Nanobody variants against a Verrucomicrobiales heme-binding protein

The target, a heme-binding protein from Verrucomicrobiales or possibly one domain of it: MKYLLIIPFLFWAGLAHGEENKNQFKVAERTFEVPSSWKVEKPSSRMRKAQYKNGKAEIVVFYFGAGSGGSVEANVDRWIGQFKEPKEKLSTKVEKVEVKKSKITTVSAKGTYMSGSPFGQKVPMPNYAMRAAIIECEGGPIFIKMTGPIDEVLSSAKSFDKAVRSGL

The starting nanobody (VHH): QLQLVESGGGLVQPGGSLRLSCEASGSTSSIRMTAWYRQAPGKQRELVAWISRRGVIVYADSVKGRFTISRDNAKNTVYLQMNSLRPEDTAIYYCAANYTAGGLIKFHWGKGTPVTVSS

The predicted pose of the binder on its target:
């Protein structure tokens, strides 16, 4: 059997920009820029518009459209409730800002994150953090949530915030 | 000790409507979220809609504008109003809830109610 030489560099020329833009996601007619260190993953549910991994941290994007999603406060409560600890024992921070006429609520929490399906078995993840953002939009809020070990979430907080603001 | 009973399924023509009910009994004050899921023959179970205790509502894209989830706290019942039904809505519809008991987050699934959309 003859061995055939591989021509790998032509492989890159065949990849169209629109098909392989790993550093962007589009939701609610907005385009967000993400760090190149965020590895694209197949969304694990149809409710996730985009999903990434950065080390052990997971970043997910949700968008439910108009008439869905409830209030900002109800969603913050729902996210805090994903931790095992009661709210009064949980280290949380909620920040509200307006950037380019978009209202952004950022939620940070640290504790035991209960990973898994809401209607199935959960795995406790101690020493986890969440940094999440709600972007209020006319067509309904955009939700971006990062979860992972505390040190990875804290070290990624600045790049997370930059990604959140890039679609404004 | 949470129990969920679905009802309201049946046979309906395309374009028709059905209202599903999910009645909860037992530890109903501890419910955090209630959802409707469906499973068509040969397919994976998929989310249709959910409602949280504080009123966060989410729909799957395939049912937006046609289905409405609502809750009657006095009756401990969550409804799914299904309008403009299509053959691809044919499935067994399941109610599910997650709730707090003994400091733990738990879940329960109902037994399902079948819906058939056919001429």
């Amino acid at each position: 059997m003859k061995y055939l030489l591989i021509i790998p560099f032509l492989f890159w020329a065949g990849l169209a920009h629109g098909e392989e833009n790993k550093n962007q996601f589009k939701v609610a007619e907005r385009t967000f820029e993400v760090p190149s260190s965020w590895k694209v993953e197949k969304p694990s549910s149809r409710m996730r518009k985009a999903q990434y991994k950065n080390g052990k941290a997971e970043i997910v994007v949700f968008y439910f459209g108009a008439g869905s999603g409830g209030s900002v406060e109800a969603n913050v409560d729902r996210w805090i409730g994903q931790f095992k600890e009661p709210k009064e024992k949980l280290s949380t921070k909620v920040e509200k800002v307006e950037v380019k006429k978009s209202k952004i609520t950022t939620v940070s929490a640290k504790g035991t994150y209960m990973s898994g399906s809401p209607f199935g078995q959960k795995v406790p993840m101690p020493n986890y953090a969440m940094r999440a953002a709600i972007i209020e939009c006319e067509g309904g809020p955009i939700f971006i949530k990062m979860t992972g070990p505390i040190d990875e979430v804290l070290s990624s907080a600045k790049s997370f915030d930059k990604a959140v603001r890039s679609g404004l | 000790q949470l129990q969920l009973v679905e009802s309201g399924g049946g046979l309906v023509q395309p374009g028709g409507s059905l209202r599903l009910s999910c009645e909860a009994s037992g530890s109903t004050s501890s419910i955090r979220m209630t959802a409707w899921y469906r499973q068509a023959p040969g397919k994976q179970r998929e989310l249709v809609a959910w409602i949280s205790r504080r009123g966060v509502i989410v729909y799957a894209d395939s049912v937006k504008g046609r289905f409405t989830i609502s809750r009657d706290n006095a009756k401990n019942t969550v409804y799914l109003q299904m309008n403009s039904l299509r053959p691809e809505d044919t499935a067994i519809y399941y109610c599910a809830a997650n709730y707090t008991a003994g400091g733990l987050i738990k879940f329960h699934w109902g037994k399902g109610t079948p819906v058939t959309v056919s001429s």

The site on the target includes a loop carrying Pro118, Phe119 and Gly120, a glycine-rich loop from Phe64 to Gly70, a helical stretch from Glu73 to Gln82, and a patch around Met47. Numbering is sequential along each chain and follows no antibody scheme. All structures and binding outcomes here are computational estimates, and none has been measured. Every swap is in the binder, and each step is built on and compared with the best design so far.

Step 1. What does N98Q, in CDR3, do to the starting design? Prediction: It ranks far worse. Binder Asn98 hydrogen-bonds to the backbone of target Pro118 and rests against that proline and Phe119. Glutamine offers the same amide on a longer arm, which may fit poorly in this design, but the variant cannot be placed reliably enough to tell.

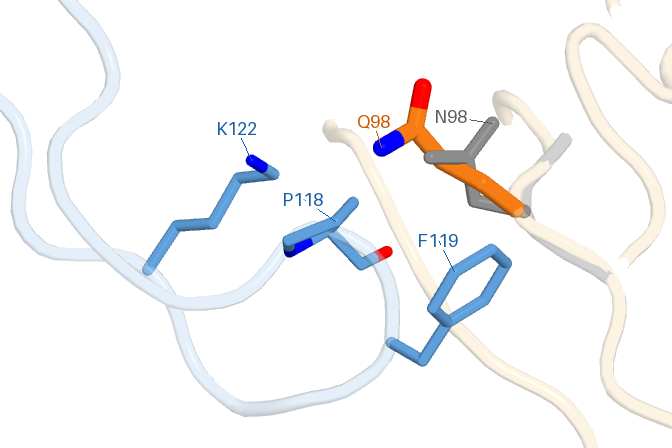
N98Q overlaid on the earlier pose, with the old side chain gray, the new one orange, and target Pro118, Phe119 and Lys122 blue. Here and below, any dashes link polar atoms that lie close in one sampled model; the discussion ignores those that don't recur across predictions.

Step 2. How does R32N+R54K+F107N, one swap in each CDR, compare? Prediction: It ranks about the same and is not kept. Binder Asn32 loses arginine's hydrogen bond to target Gly81, while Lys54 preserves the salt bridge to target Asp77, which binder Arg53 now joins. Binder Asn107 adds hydrogen bonds to the backbone of target Phe119 and Gly120. Gains and losses may cancel.

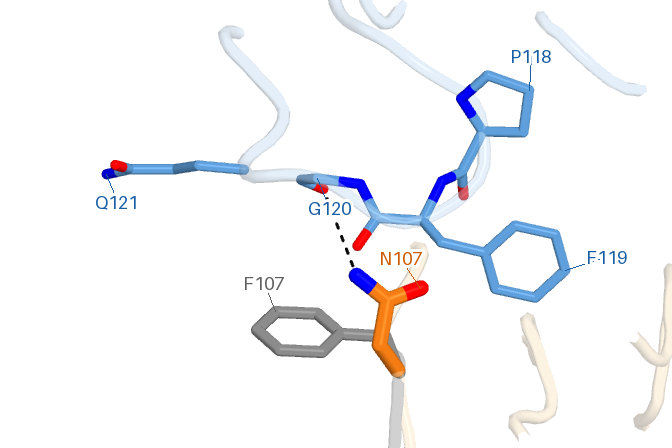
F107N beside the target loop from Pro118 to Gln121.

Step 3. What follows from the three aromatic swaps R32F+A97F+N98Y? Prediction: The variant is far less likely to bind, by the model. Binder Arg32 and Asn98 give up the side chains that bond to the target backbone, and Ala97, which only grazes target Phe119, grows a ring. No dependable pose emerges, so lost bonds and crowding both remain possible causes.

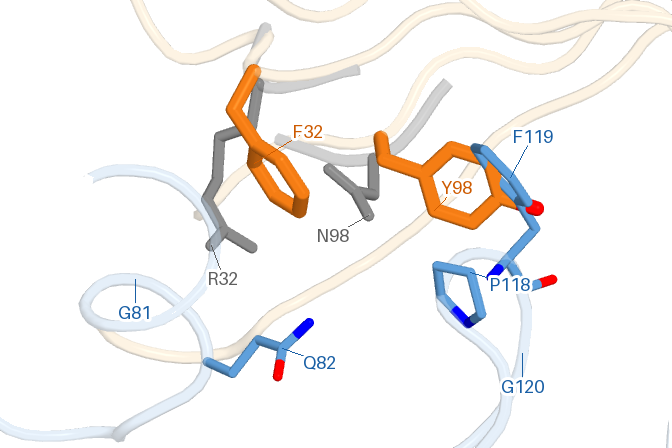
N98Y and R32F overlaid on the earlier pose, near target Gly81, Pro118 and Phe119.

Step 4. What is the effect of F107E alone? Prediction: It ranks worse. Binder Phe107 lies against target Phe119 and Gly120, while the glutamate's placement is uncertain. A negative charge is plausibly unwelcome beside an aromatic ring and backbone carbonyls.

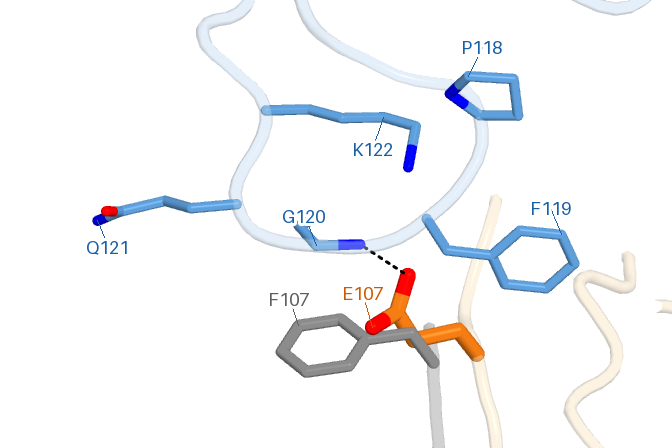
F107E with the target loop from Pro118 to Lys122.

Step 5. How does G55D, in CDR2, fare? Prediction: It ranks better and is carried forward. Binder residue 55 only brushes target Gly70, whether as glycine or aspartate, so the contacts do not explain the gain.

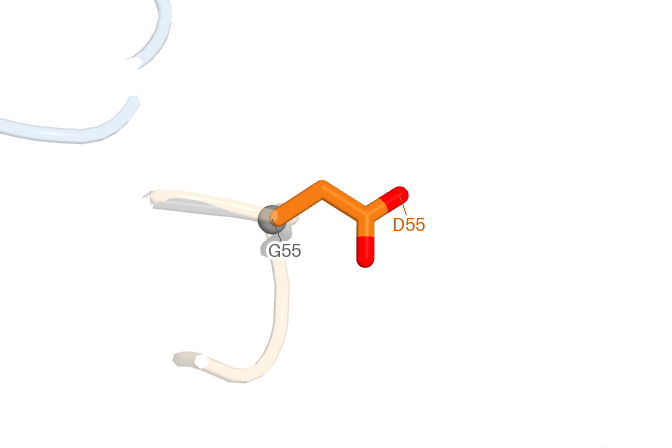
G55D, with no target residue near enough to draw.

Step 6. With Asp55 in place, what comes of I57L+A96P+I105L? Prediction: By the model, binding is much less likely. Binder Ile57 uses its backbone to bond to target Ser68 and Gly69, Ala96 touches target Phe119, and Ile105 meets target Met114 and Lys122. The new contacts are unresolved. Proline may distort the base of CDR3, though its effect cannot be separated from the leucines'.

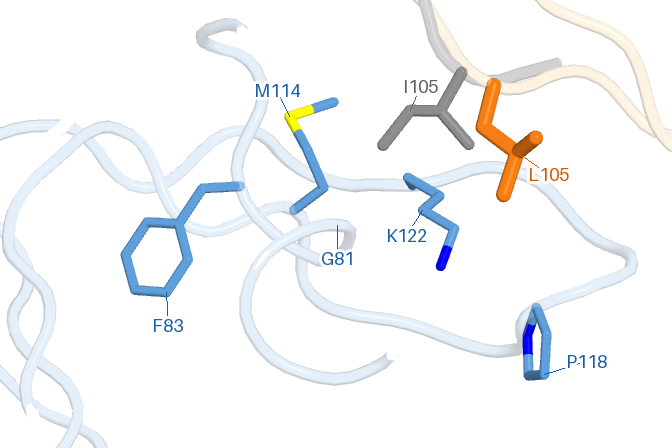
I105L overlaid on the earlier pose, near target Met114, Pro118 and Lys122.

Step 7. Where does N98Q rank in the design carrying Asp55? Prediction: It ranks worse. Like asparagine, binder Gln98 bonds to the backbone of target Pro118 and touches Phe119 next to it. The matching contacts leave the drop unexplained.

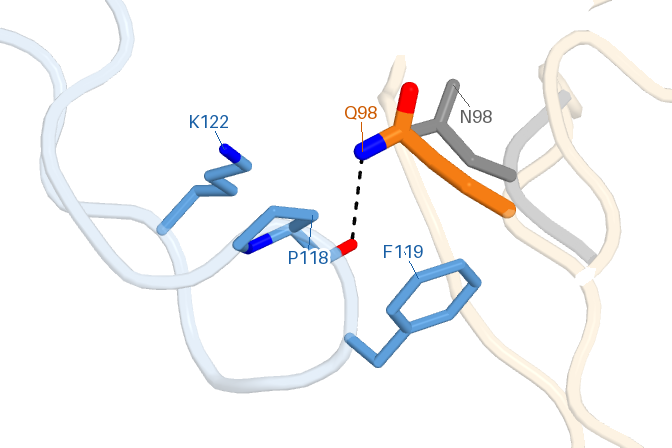
N98Q beside target Pro118, Phe119 and Lys122.

Step 8. What happens with M33W+V58Y+F107S? Prediction: The combination ranks far worse. Binder Met33 and Phe107 both contact target Phe119, and Val58 sits against target Phe64. The variant finds no convincing pose. Large rings at 33 and 58 might overfill these spots, but no single swap can be blamed.

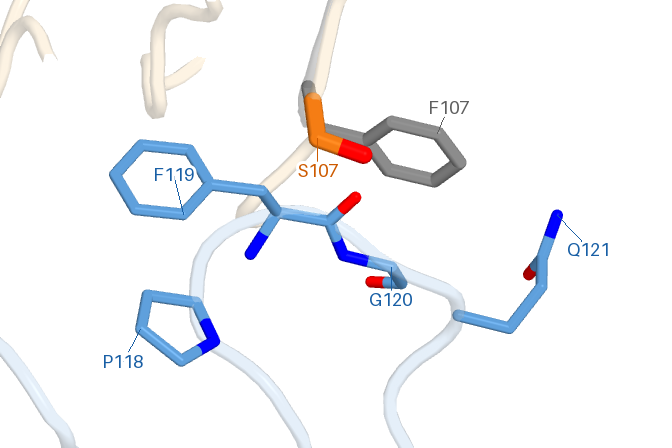
F107S overlaid on the earlier pose, along target Pro118 to Gln121.

Step 9. How does the CDR2 pair W50Y+Y59L do? Prediction: It is far less likely to bind, by the model. Binder Trp50 lies against target Arg78, and Tyr59 skims target Met47, Gly67 and Ser68. A broad indole suits an arginine side chain, so the smaller tyrosine may cover it less well, although the new pose is uncertain and Leu59 could also contribute.

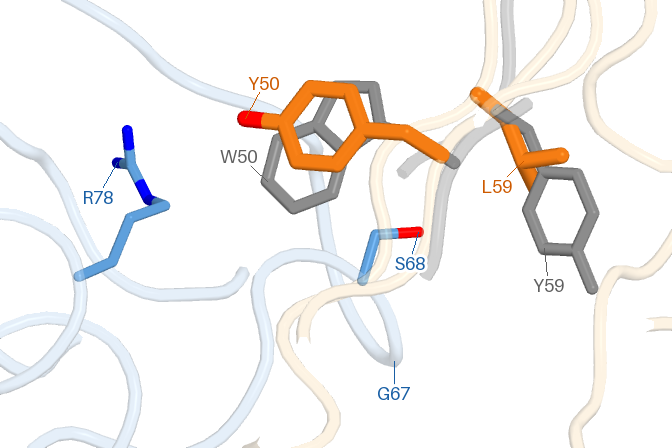
W50Y and Y59L with target Gly67, Ser68 and Arg78.

Step 10. What about N98S? Prediction: It ranks far worse. Serine may be too short to reproduce binder Asn98's hydrogen bond to target Pro118 and its contact with target Phe119. There is no trustworthy pose to confirm this.

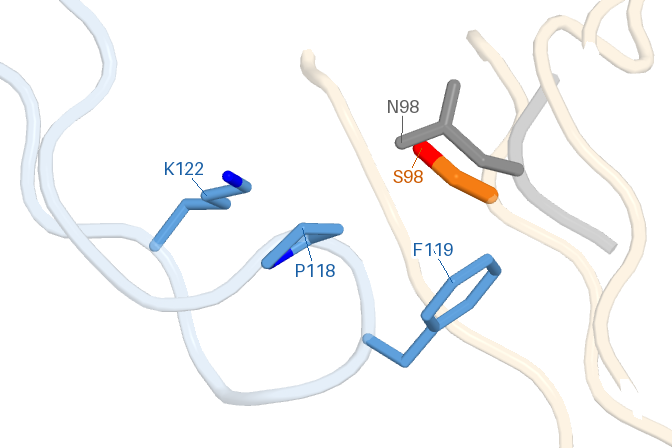
N98S near target Pro118, Phe119 and Lys122.

Step 11. What results from I57W+F107S? Prediction: The pair is more likely to bind, by the model, and both swaps stay. Binder Trp57 keeps the backbone bond to target Gly69, spreads over target Ser68 to Gly70 and bonds to the backbone of target Gly67. Glycines leave a backbone exposed, which can suit a flat ring. Binder Ser107 still touches target Phe119 and adds hydrogen bonds to the backbone there and at Gly120. Binder Tyr59 also settles against the glycine-rich loop, while Val56 loses contact with target Gly69. Either swap, or both, could supply the gain.

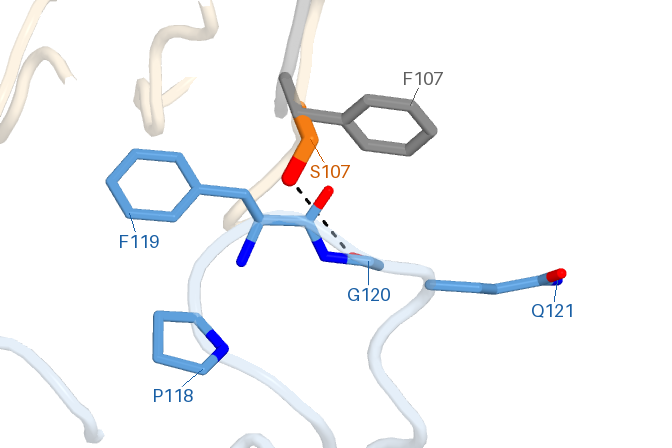
F107S beside target Pro118, Phe119, Gly120 and Gln121.

Step 12. How do the adjacent swaps W57Y+V58K+Y59W compare? Prediction: Together they rank far worse. Binder Trp57 and Tyr59 line the target's glycine-rich loop, with Val58 on target Phe64. The variant's arrangement is unclear, but a charge beside that phenyl ring or extra bulk at 59 could be responsible.

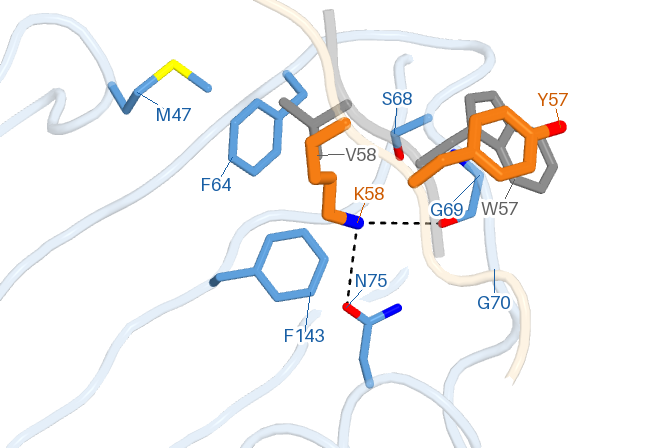
W57Y and V58K near target Met47, Phe64 and Ser68 to Gly70.

Step 13. What does A35F, in CDR1, do? Prediction: Binding becomes far less likely, by the model. The methyl of binder Ala35 already reaches target Phe119. Though the variant has no reliable pose, a phenyl ring here probably takes space that the target's ring needs.

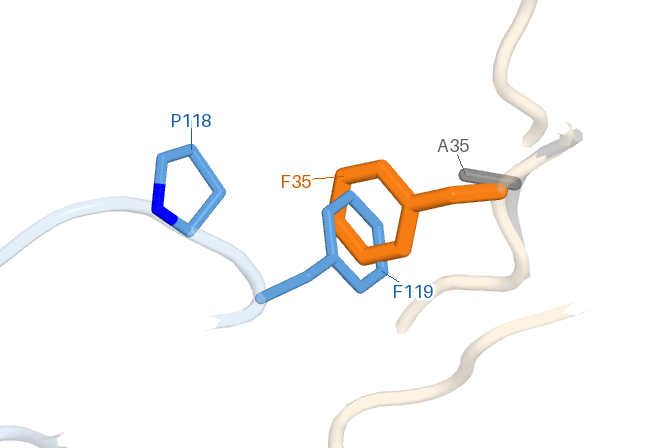
A35F overlaid on the earlier pose, beside target Pro118 and Phe119.

Step 14. Where does M33V+W57F+N98P land? Prediction: It ranks much worse, with its contacts undetermined. Valine shortens binder Met33's reach toward target Phe119, while phenylalanine and proline lack the groups that Trp57 and Asn98 use to bond to target Gly67 and Pro118. Proline may also bend CDR3, but the causes cannot be separated.

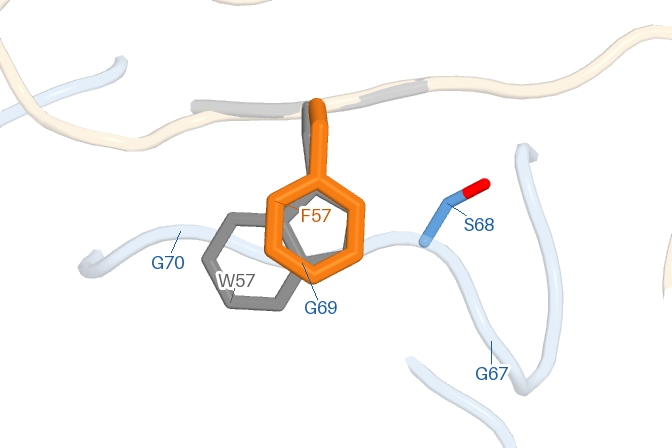
W57F overlaid on the earlier pose, along target Gly67 to Gly70.

Step 15. What is the outcome of A35G+A96F? Prediction: This variant is much less likely to bind, by the model. Both binder alanines touch target Phe119, and the swaps remove one methyl and enlarge the other into a ring. No clear pose results, suggesting that room made at 35 does not offset bulk at 96.

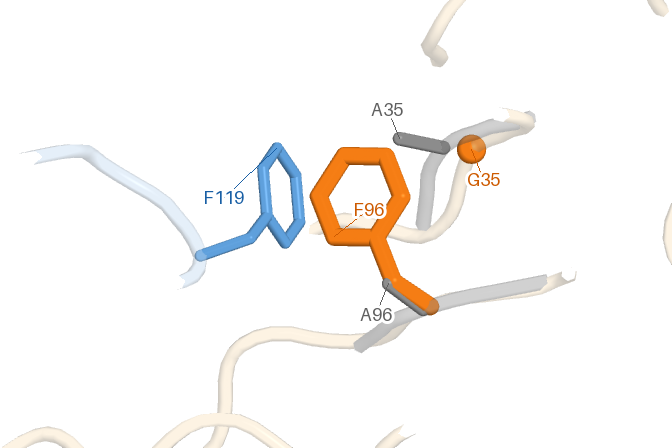
A96F and A35G overlaid on the earlier pose, with target Phe119.

Step 16. How does A35V+N98V+G103Q fare? Prediction: It ranks far worse and cannot be confidently placed. Valine may crowd target Phe119 where binder Ala35 fits, and it cannot replace binder Asn98's hydrogen bond to target Pro118. Binder Gly103 scarcely meets target Lys84, but could matter to the shape of CDR3.

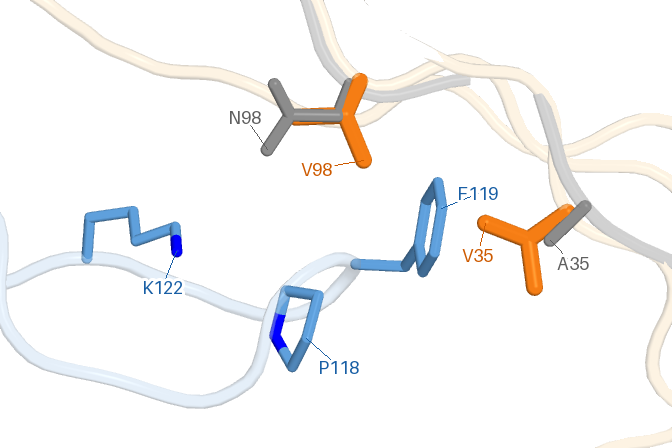
N98V and A35V overlaid on the earlier pose, near target Pro118, Phe119 and Lys122.

Step 17. What comes of W57Y+N98Q+S107A? Prediction: It ranks better, and all three swaps are kept. Binder Tyr57 retains contact with target Ser68 and the backbone bond to target Gly69, but loses the bond to target Gly67. Binder Gln98 reproduces asparagine's contacts, and Ala107 touches target Phe119 without serine's hydrogen bonds. These contacts do not account for the gain. Since N98Q alone ranks lower in steps 1 and 7, its effect may depend on its neighbors, or the other swaps may outweigh it.

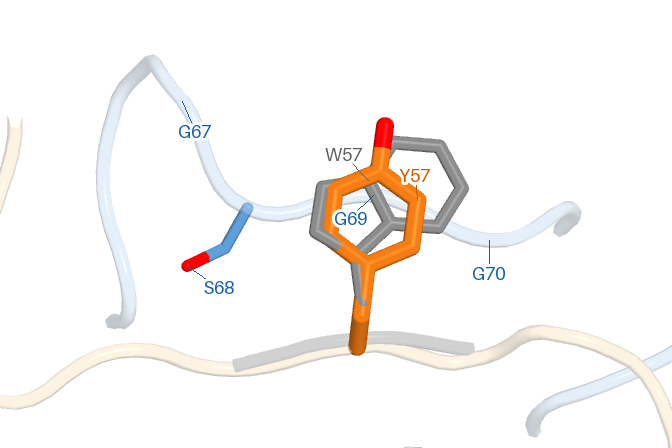
W57Y beside target Gly67, Ser68, Gly69 and Gly70.

The best design overall comes from step 17 and differs from the start by G55D+I57Y+N98Q+F107A. It ranks far better than the start, and its predicted interface is moderately confident.

Its sequence: QLQLVESGGGLVQPGGSLRLSCEASGSTSSIRMTAWYRQAPGKQRELVAWISRRDVYVYADSVKGRFTISRDNAKNTVYLQMNSLRPEDTAIYYCAAQYTAGGLIKAHWGKGTPVTVSS

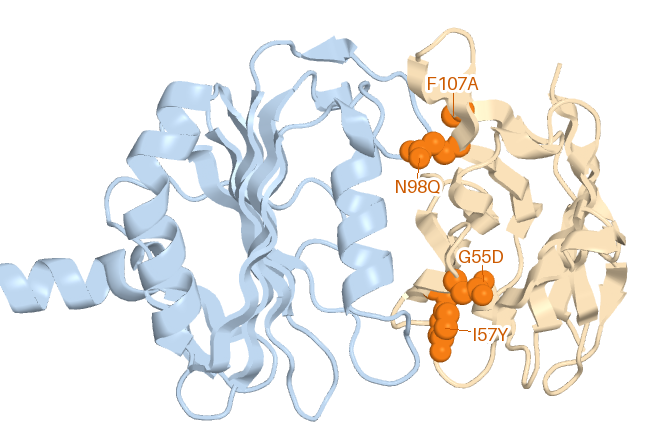
The whole final complex, with the target pale blue, the binder pale orange and the side chains that differ from the start as orange spheres.

The predictions favor a binder that surrounds target Phe119, here with Met33, Ala35, Tyr37, Ala96, Gln98, Ala107 and Trp109. Binder position 35 appears to need a small side chain, as may 96, which changes only alongside other swaps. Position 98 favors an amide that reaches the backbone of target Pro118, with glutamine coming out ahead only in combination. Position 107 accepts small neutral residues.

Along the target's glycine-rich loop, the favored designs carry tyrosine or tryptophan at binder 57, with its backbone bonded to target Gly69, followed by Val58 and Tyr59. Binder Asp55 helps for reasons the contacts do not show. On the helix, they keep binder Trp50 against target Arg78 and a positive side chain at 54 paired with target Asp77. The clearest things to avoid are phenylalanine at 35, serine at 98 and glutamate at 107. Combined swaps also suggest caution with proline in CDR3 and with bulk or charge at 58.